# Tuning a minibinder against a bacterial kinase

The target is a bacterial kinase: MAGQLVIFVGLQAAGKSSFFRERFASTHAHVSKDLMPRAARDKESRQLAQIEQALLIGQPVVVDNTNPRAADRAPLIELARRYEARVVGYFFEPGIQDSLRRNAAREPQVPKVAIFTTAKKLQPPSFEEGFDEIHDVRLAEGGGFSVAQRAR

The starting design is a 69-residue minibinder: EEEEEELEEEEADTEEELRMAIMMYADASRNGDEWKPRFFRREIILARRRLAEVRRRRRRSRRRHHHHH

Modelled complex:
């Protein structure tokens, strides 16, 4: 049975973890650098090992990081292709002012510079990267999500 | 007071955010990308609106302290 690799793309404080909890937590493994203890070394290698383990047994998996550049996503997509898994992207509509506001209202916070740095790196996902599906996600006022599948 | 100090800090923070967005807009514009300049242009507009709002609140706060209790 082919697995599924879901890749989130977006700024810090864009609602990614909340979206995971609402839509994926009951069915998908959760891979995030934020879940790794302390200042663990080789987080990227550990993350790839976690993803590969899930794909090997056909367990669907979400990569819940900012994943801002195509170069950051390429090794994930290549790994999914090795296991013939479906590759699905969720692009969280970026808004620096929105992320700054949400970050200021939560714990733990990231430095403001991290949000701007991520925004500078950000490349919207494209089908040319090898995604089978791309979904565009907006946070609605009141805390809900609006999700639209992008046309090819 | 504490309110006035908080508003002063918020203004300085917002000014810095605006400067950063302007810098990133200029950089993205030089690279010929279509999406990124539009994204940062919108962020500049939003930051300007917020800064104007913070400055209005700060002016009101100074008037209240002038009449102080």
């Amino acid at each position: 049975m082919a697995g599924q690799l879901v890749i989130f793309v977006g700024l810090q404080a864009a609602g990614k973890s909340s979206f995971f909890r609402e839509r994926f937590a009951s069915t998908h493994a959760h891979v995030s650098k934020d879940l790794m203890p302390r200042a663990a070394r080789d987080k990227e290698s550990r993350q790839l090992a976690q993803i590969e383990q899930a794909l090997l047994i056909g367990q669907p998996v979400v990569v819940d990081n900012t994943n801002p550049r195509a170069a950051d996503r390429a090794p994930l997509i290549e790994l999914a292709r090795r296991y013939e898994a479906r590759v699905v992207g969720y692009f969280f509509e970026p808004g620096i002012q929105d992320s700054l506001r949400r970050n200021a209202a939560r714990e733990p916070q990231v430095p403001k510079v991290a949000i701007f740095t991520t925004a500078k790196k950000l490349q919207p996902p494209s089908f040319e990267e090898g995604f089978d599906e791309i979904h565009d996600v907006r946070l609605a006022e009141g805390g809900g999500f609006s999700v639209a599948q992008r046309a090819r | 007071e504490e309110e006035e100090e908080e508003l002063e800090e918020e203004e300085a923070d917002t000014e810095e955010e605006l400067r950063m967005a302007i810098m990133m807009y200029a950089d993205a514009s030089r690279n010929g990308d279509e999406w990124k300049p539009r994204f940062f242009r919108r962020e500049i507009i939003l930051a300007r609106r917020r800064l104007a709002e913070v400055r209005r609140r700060r002016r009101r706060s100074r008037r209240r302290h002038h009449h102080h209790h």

Two binder helices meet the kinase. The first lies against target L100, K112, F116 and K120. The second covers the target's P94 to Q97 stretch and reaches A119, K120, L122 and P124. Every structure and binding outcome here is computed, not measured.

Changes always refer to binder residues. Each design is compared with the working design, the best so far.

## 1. Does E17Q + M20H compromise predicted recognition of the target?

Yes, predicted recognition suffers. On the first helix, E17 forms a salt bridge with target K112 and rests against L100 and F116. Neutral Q17 keeps only L100. H20 still meets F116, as M20 did, but binder M24 loses that ring, and binder E43 loses its hydrogen bond to the target's Q97 backbone. The missing charge is a plausible cause, though either change could contribute.

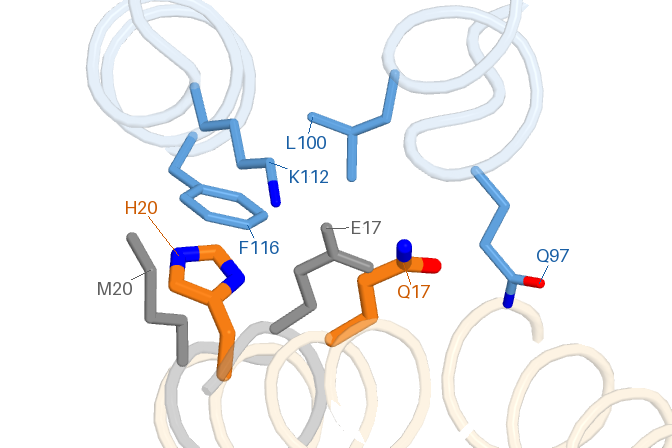
E17Q + M20H beside target Q97, L100, K112 and F116, with old side chains gray, new ones orange and target residues blue. Only one of the repeated predictions is pictured each time, with dashes for its possible hydrogen bonds; the description keeps to bonds found in a majority of the models.

## 2. Is K36R + F40H + E43R expected to compromise binding?

Yes, predicted binding is badly compromised. All three sit on the second helix, where K36 hydrogen-bonds to the target's K120 backbone, F40 covers I96 and A119, and E43 accepts hydrogen bonds from the I96 and Q97 backbone. Arginine cannot fill that accepting role, which may matter, but the variant has no reliable pose to inspect.

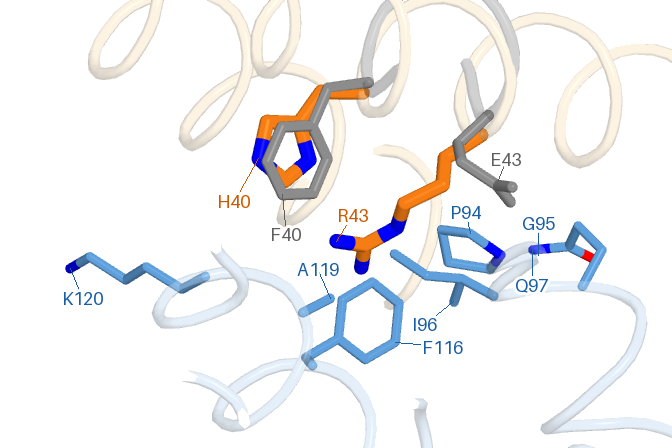
E43R and F40H laid onto the earlier design's pose, near target I96, Q97 and A119.

## 3. Does modelled binding drop with F40A + R50Y?

No, it holds about steady in the model. A40 gives up the phenylalanine's contacts with target I96 and A119, while position 50 only grazes Q97 before and after. Binder M24 trades F116 for I96 and A119, and binder F39 also reaches A119, so neighbors may be compensating for the missing ring. The working design stays as it is.

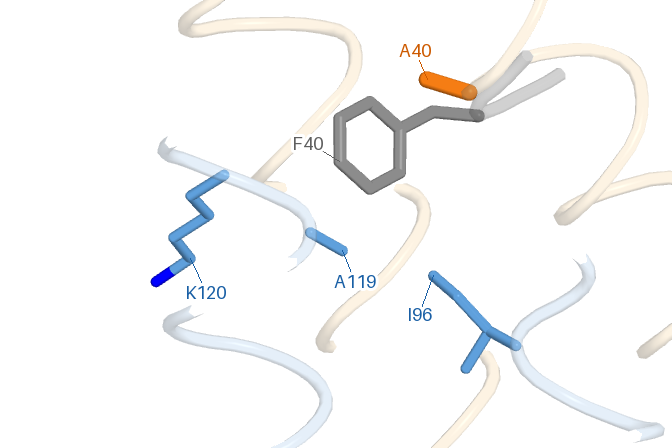
F40A with target I96, A119 and K120.

## 4. How does E17A + E43M stack up against the working design?

It falls far behind on predicted binding, with no dependable placement on the kinase. Alanine cannot form the salt bridge to target K112, and methionine is a poor partner for the backbone NH groups of I96 and Q97. Each helix probably loses a polar anchor.

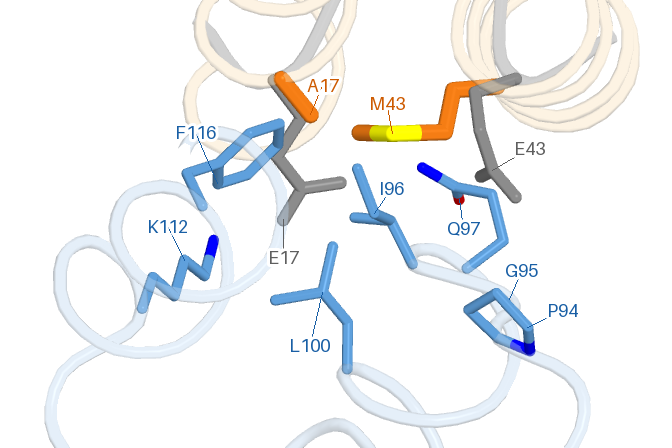
E43M and E17A overlaid on the earlier design's pose, with target I96, Q97, K112 and F116.

## 5. Will the target be bound less tightly after D27N + F39L?

Yes, less tightly, the prediction says. Position 27, on the first helix, only brushes target K120 in either form. F39 touches both P94 and I96, whereas the smaller L39 keeps just P94, and binder W35 gains target F91. Thinner coverage of I96 could be the cost, but so could removing a negative charge near K120.

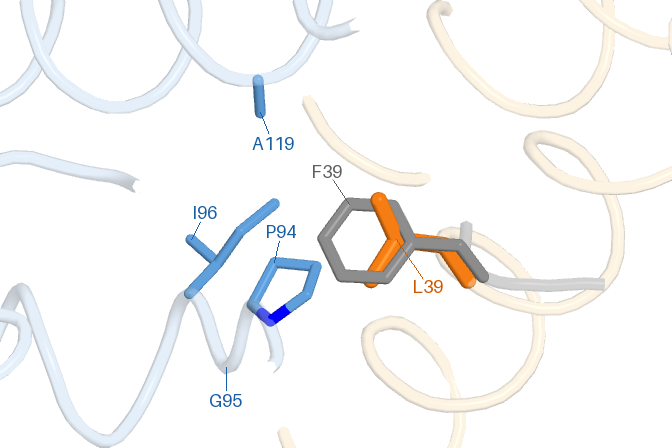
F39L beside target P94, G95, I96 and A119.

## 6. Does E15L + K36L + F39K bind more tightly than the working design?

No, predicted binding is much weaker, and the complex cannot be modelled with confidence. E15 had no lasting target contact. Leucine at 36 cannot hydrogen-bond to the target's K120 backbone, and lysine at 39 would bring a charge to nonpolar P94 and I96, making these the likelier culprits.

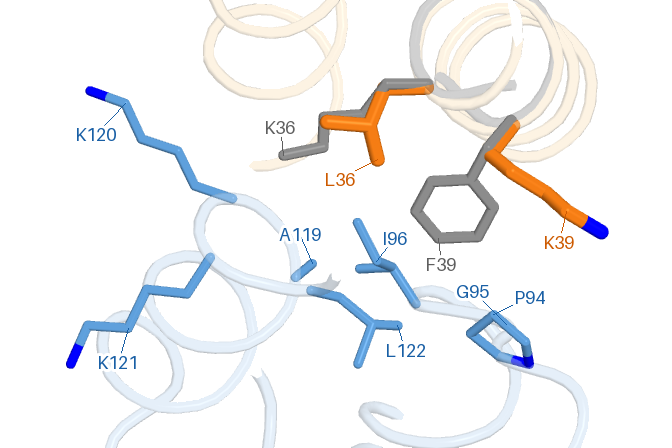
F39K and K36L placed on the earlier design's pose, near target P94, I96 and K120.

## 7. Does E17D + F40Y + L46Q compromise recognition of the kinase?

Yes, computed recognition declines. The shorter D17 retains the salt bridge to target K112 and still touches L100 and F116, but binder D13 loses its own bridge to K112. Y40 keeps I96 and swaps nonpolar contact with A119 for a hydrogen bond to its backbone. Q46 settles against Q97, which L46 only skimmed, and binder M24 gains A119. These mixed shifts do not single out a cause.

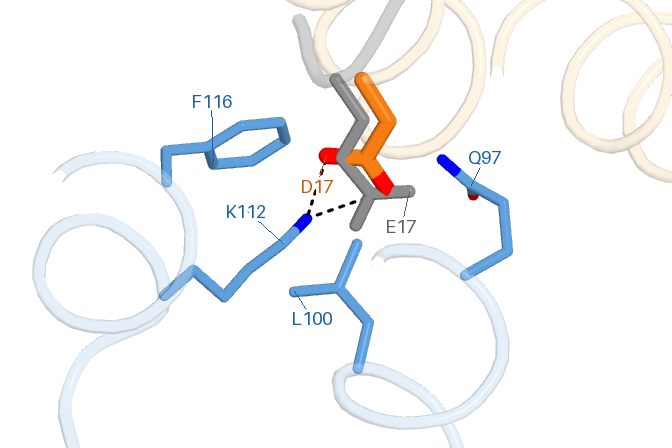
E17D with target Q97, L100, K112 and F116.

## 8. Is binding expected to suffer with T14L + E17D + R42M?

No, it is predicted to strengthen. D17 holds target K112 and F116 but lets go of L100, and binder D13 again loses its salt bridge. L14 just grazes Q97, where T14 had no steady contact, and position 42 stays off the target. The contacts do not explain the gain, and E17D also appeared in a weaker design. All three changes carry forward into the new working design.

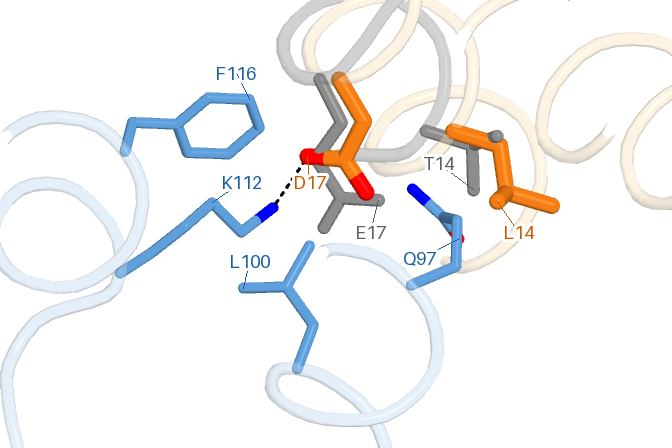
E17D and T14L near target Q97, L100, K112 and F116.

## 9. Does predicted binding drop with M20Y + F39Y?

Yes, it drops steeply in the model. Y20 meets target F116 as methionine did. Y39 keeps P94 and I96 and adds a hydrogen bond to the I96 backbone. Elsewhere, binder D17 regains L100 and W35 loses L122. Little here accounts for so large a fall, although burying polar hydroxyls can cost more than a hydrogen bond repays.

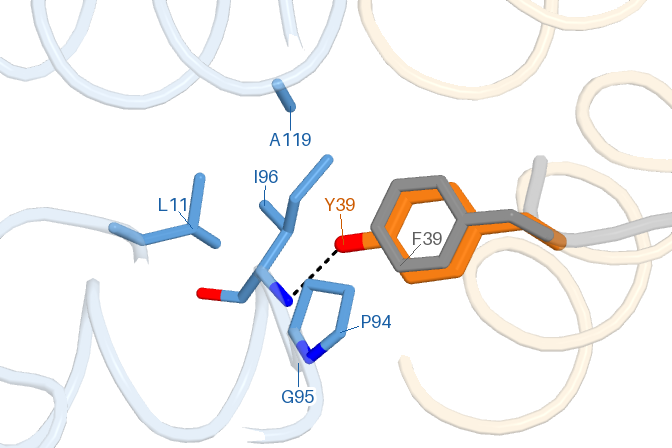
F39Y among target L11, P94, G95, I96 and A119.

## 10. Where does M20A + F39L + E43G stand against the working design?

Its predicted binding is far behind, and no trustworthy pose emerges. All three side chains shrink: at 20 against target F116, at 39 against P94 and I96, and at 43 against G95 and I96. Glycine also removes the hydrogen bonds to the I96 and Q97 backbone and may loosen the second helix.

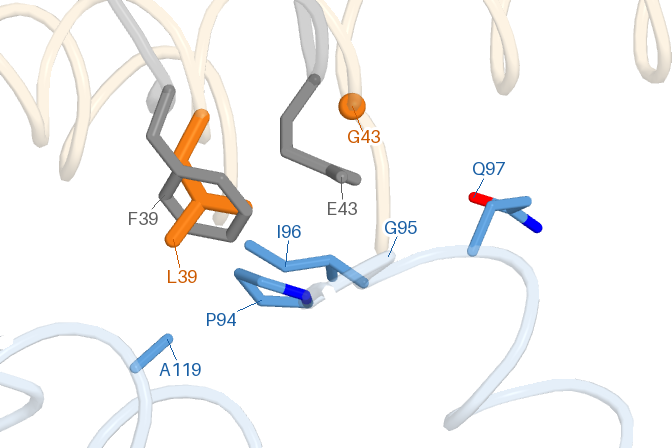
F39L and E43G with target P94, G95, I96 and Q97.

## 11. Will the kinase be held less tightly after K36H + E43P + A47I?

Yes, far less tightly by prediction, with the binding position left uncertain. Histidine may be too short to reach the target's K120 backbone, and isoleucine adds bulk where A47 only brushed Q97. Proline removes the E43 carboxylate and probably distorts the helix.

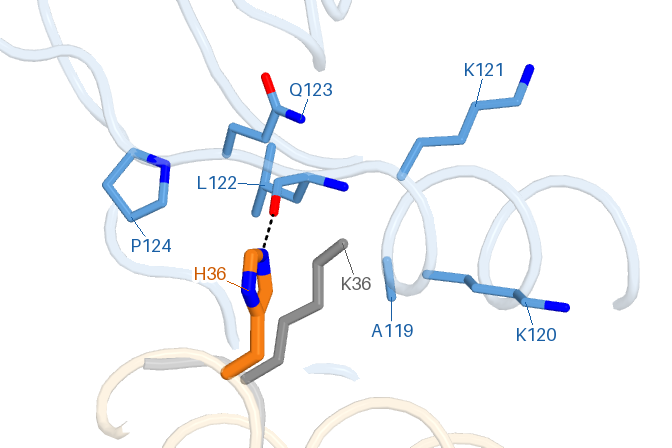
K36H beside target A119, K120, K121 and L122.

## 12. Does A21L + F39L bind the target more tightly than the working design?

Yes, it is predicted to bind more tightly. On the first helix, A21 hardly reached target F116, whereas L21 nestles against both F116 and I96. As in design 5, L39 keeps P94 and releases I96, while binder W35 gains F91. This time L21 covers I96, which may explain the different result, though the designs differ elsewhere too. Both changes join the working design.

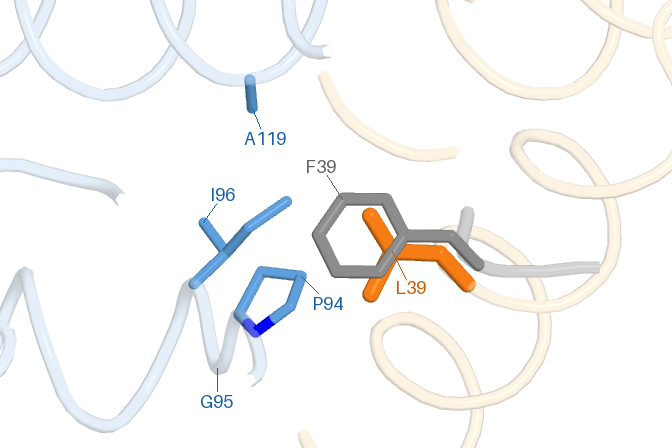
F39L next to target P94, G95, I96 and A119.

## 13. Does R19A + P37R + R64H compromise recognition of the target?

No, predicted recognition is essentially unaffected. Position 19 on the first helix and positions 37 and 64 on the second make no lasting target contact before or after, which likely explains the tolerance. The changes are not kept.

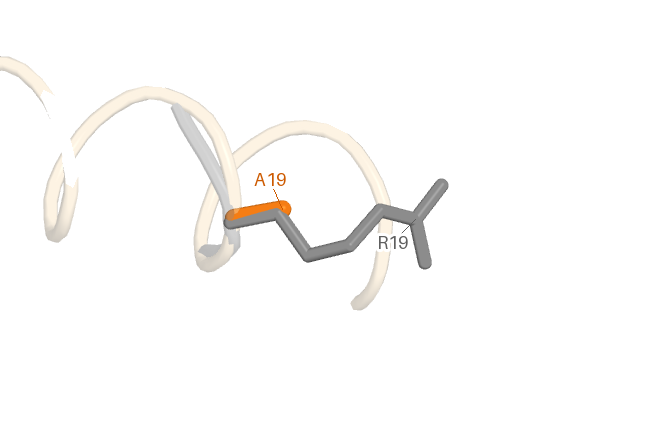
R19A, with no target residue close enough to be drawn.

## 14. Would M24Y + L39E + F40M compromise binding?

Yes, predicted binding suffers severely, leaving no credible pose. M24 lay against target F116 and K120, L39 against P94, and F40 against I96 and A119. Tyrosine may crowd the first site, and glutamate puts a charge on a nonpolar patch. F40M seems a weaker suspect, since design 3 tolerated losing that ring.

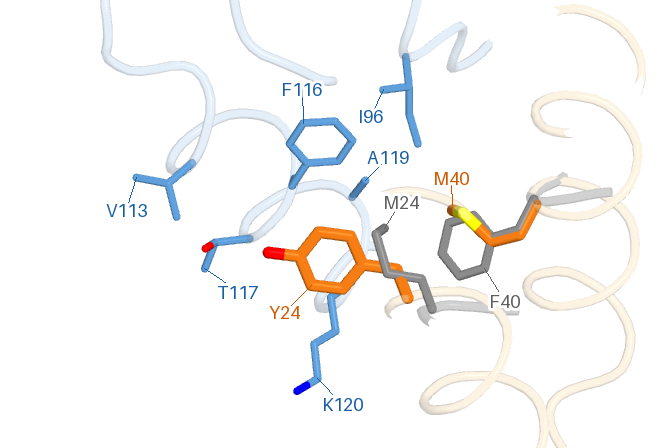
M24Y and F40M near target I96, F116, A119 and K120.

## 15. Does binding drop with E16P + F40Q + E43Y?

Yes, computed binding plunges, and the binder finds no convincing position. E16 only skimmed target K112, but proline could disrupt the first helix. Glutamine brings a polar group to I96 and A119, and tyrosine is unlikely to reproduce E43's backbone hydrogen bonds.

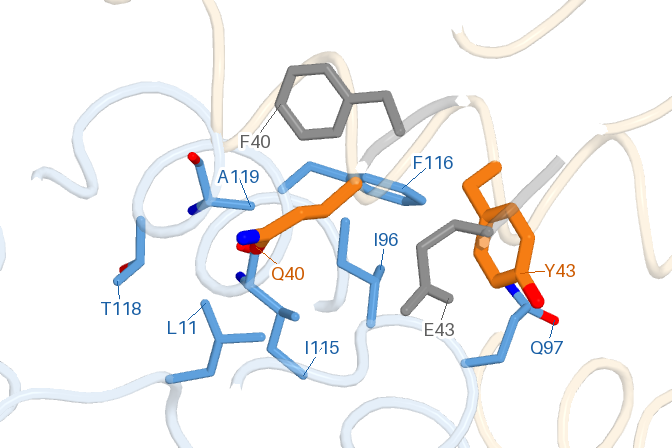
E43Y and F40Q superimposed on the earlier design's pose, near target I96, Q97 and A119.

## 16. How does D17W + K36R + E43I compare with the working design?

It trails far behind in predicted binding and lacks a reliable pose. Tryptophan cannot keep D17's salt bridge to target K112, nor isoleucine E43's hydrogen bonds to I96 and Q97. Arginine preserves the charge at 36 but might meet the K120 backbone differently. The blame cannot be divided among them.

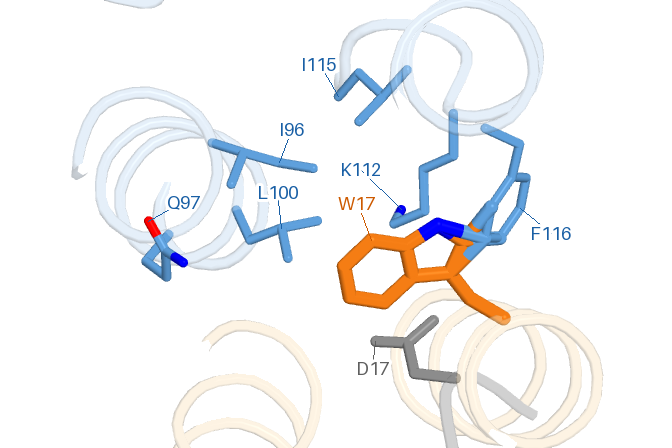
D17W with target L100, K112, I115 and F116.

## What this kinase wants from a binder

The best overall is design 12, which carries T14L + E17D + A21L + F39L + R42M: EEEEEELEEEEADLEEDLRMLIMMYADASRNGDEWKPRLFRMEIILARRRLAEVRRRRRRSRRRHHHHH

It is predicted to bind far better than the start, with a confidently modelled interface.

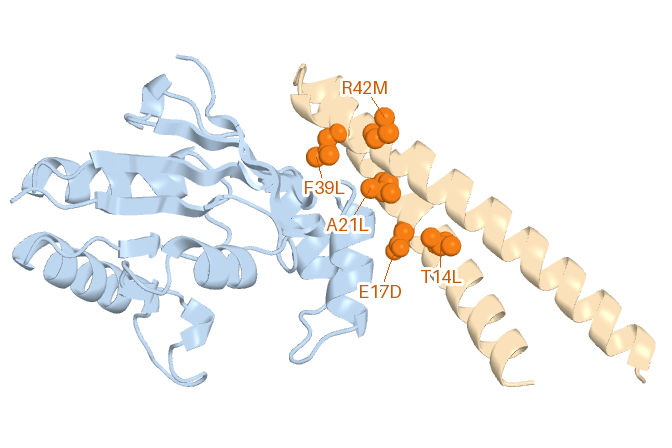
The final complex, with the target pale blue, the binder pale orange and side chains that differ from the start as orange spheres.

The predictions favor a nonpolar center with polar anchors around it. On the binder's first helix, that means aspartate or glutamate at 17 for target K112, and M20, L21 and M24 around F116, with L21 also reaching I96. On the second, it means W35 against F91, P94, L122 and P124, and leucine or phenylalanine at 39 against P94. F40 covers I96 and A119, though it appears less essential.

They also favor keeping K36 for the target's K120 backbone and E43 for the I96 and Q97 backbone. Every design replacing either fares far worse, although always alongside other changes. With the same caveat, they argue against losing the acid at 17, putting a charge at 39, placing polar rings at 20 or 24, and introducing proline at 16 or 43.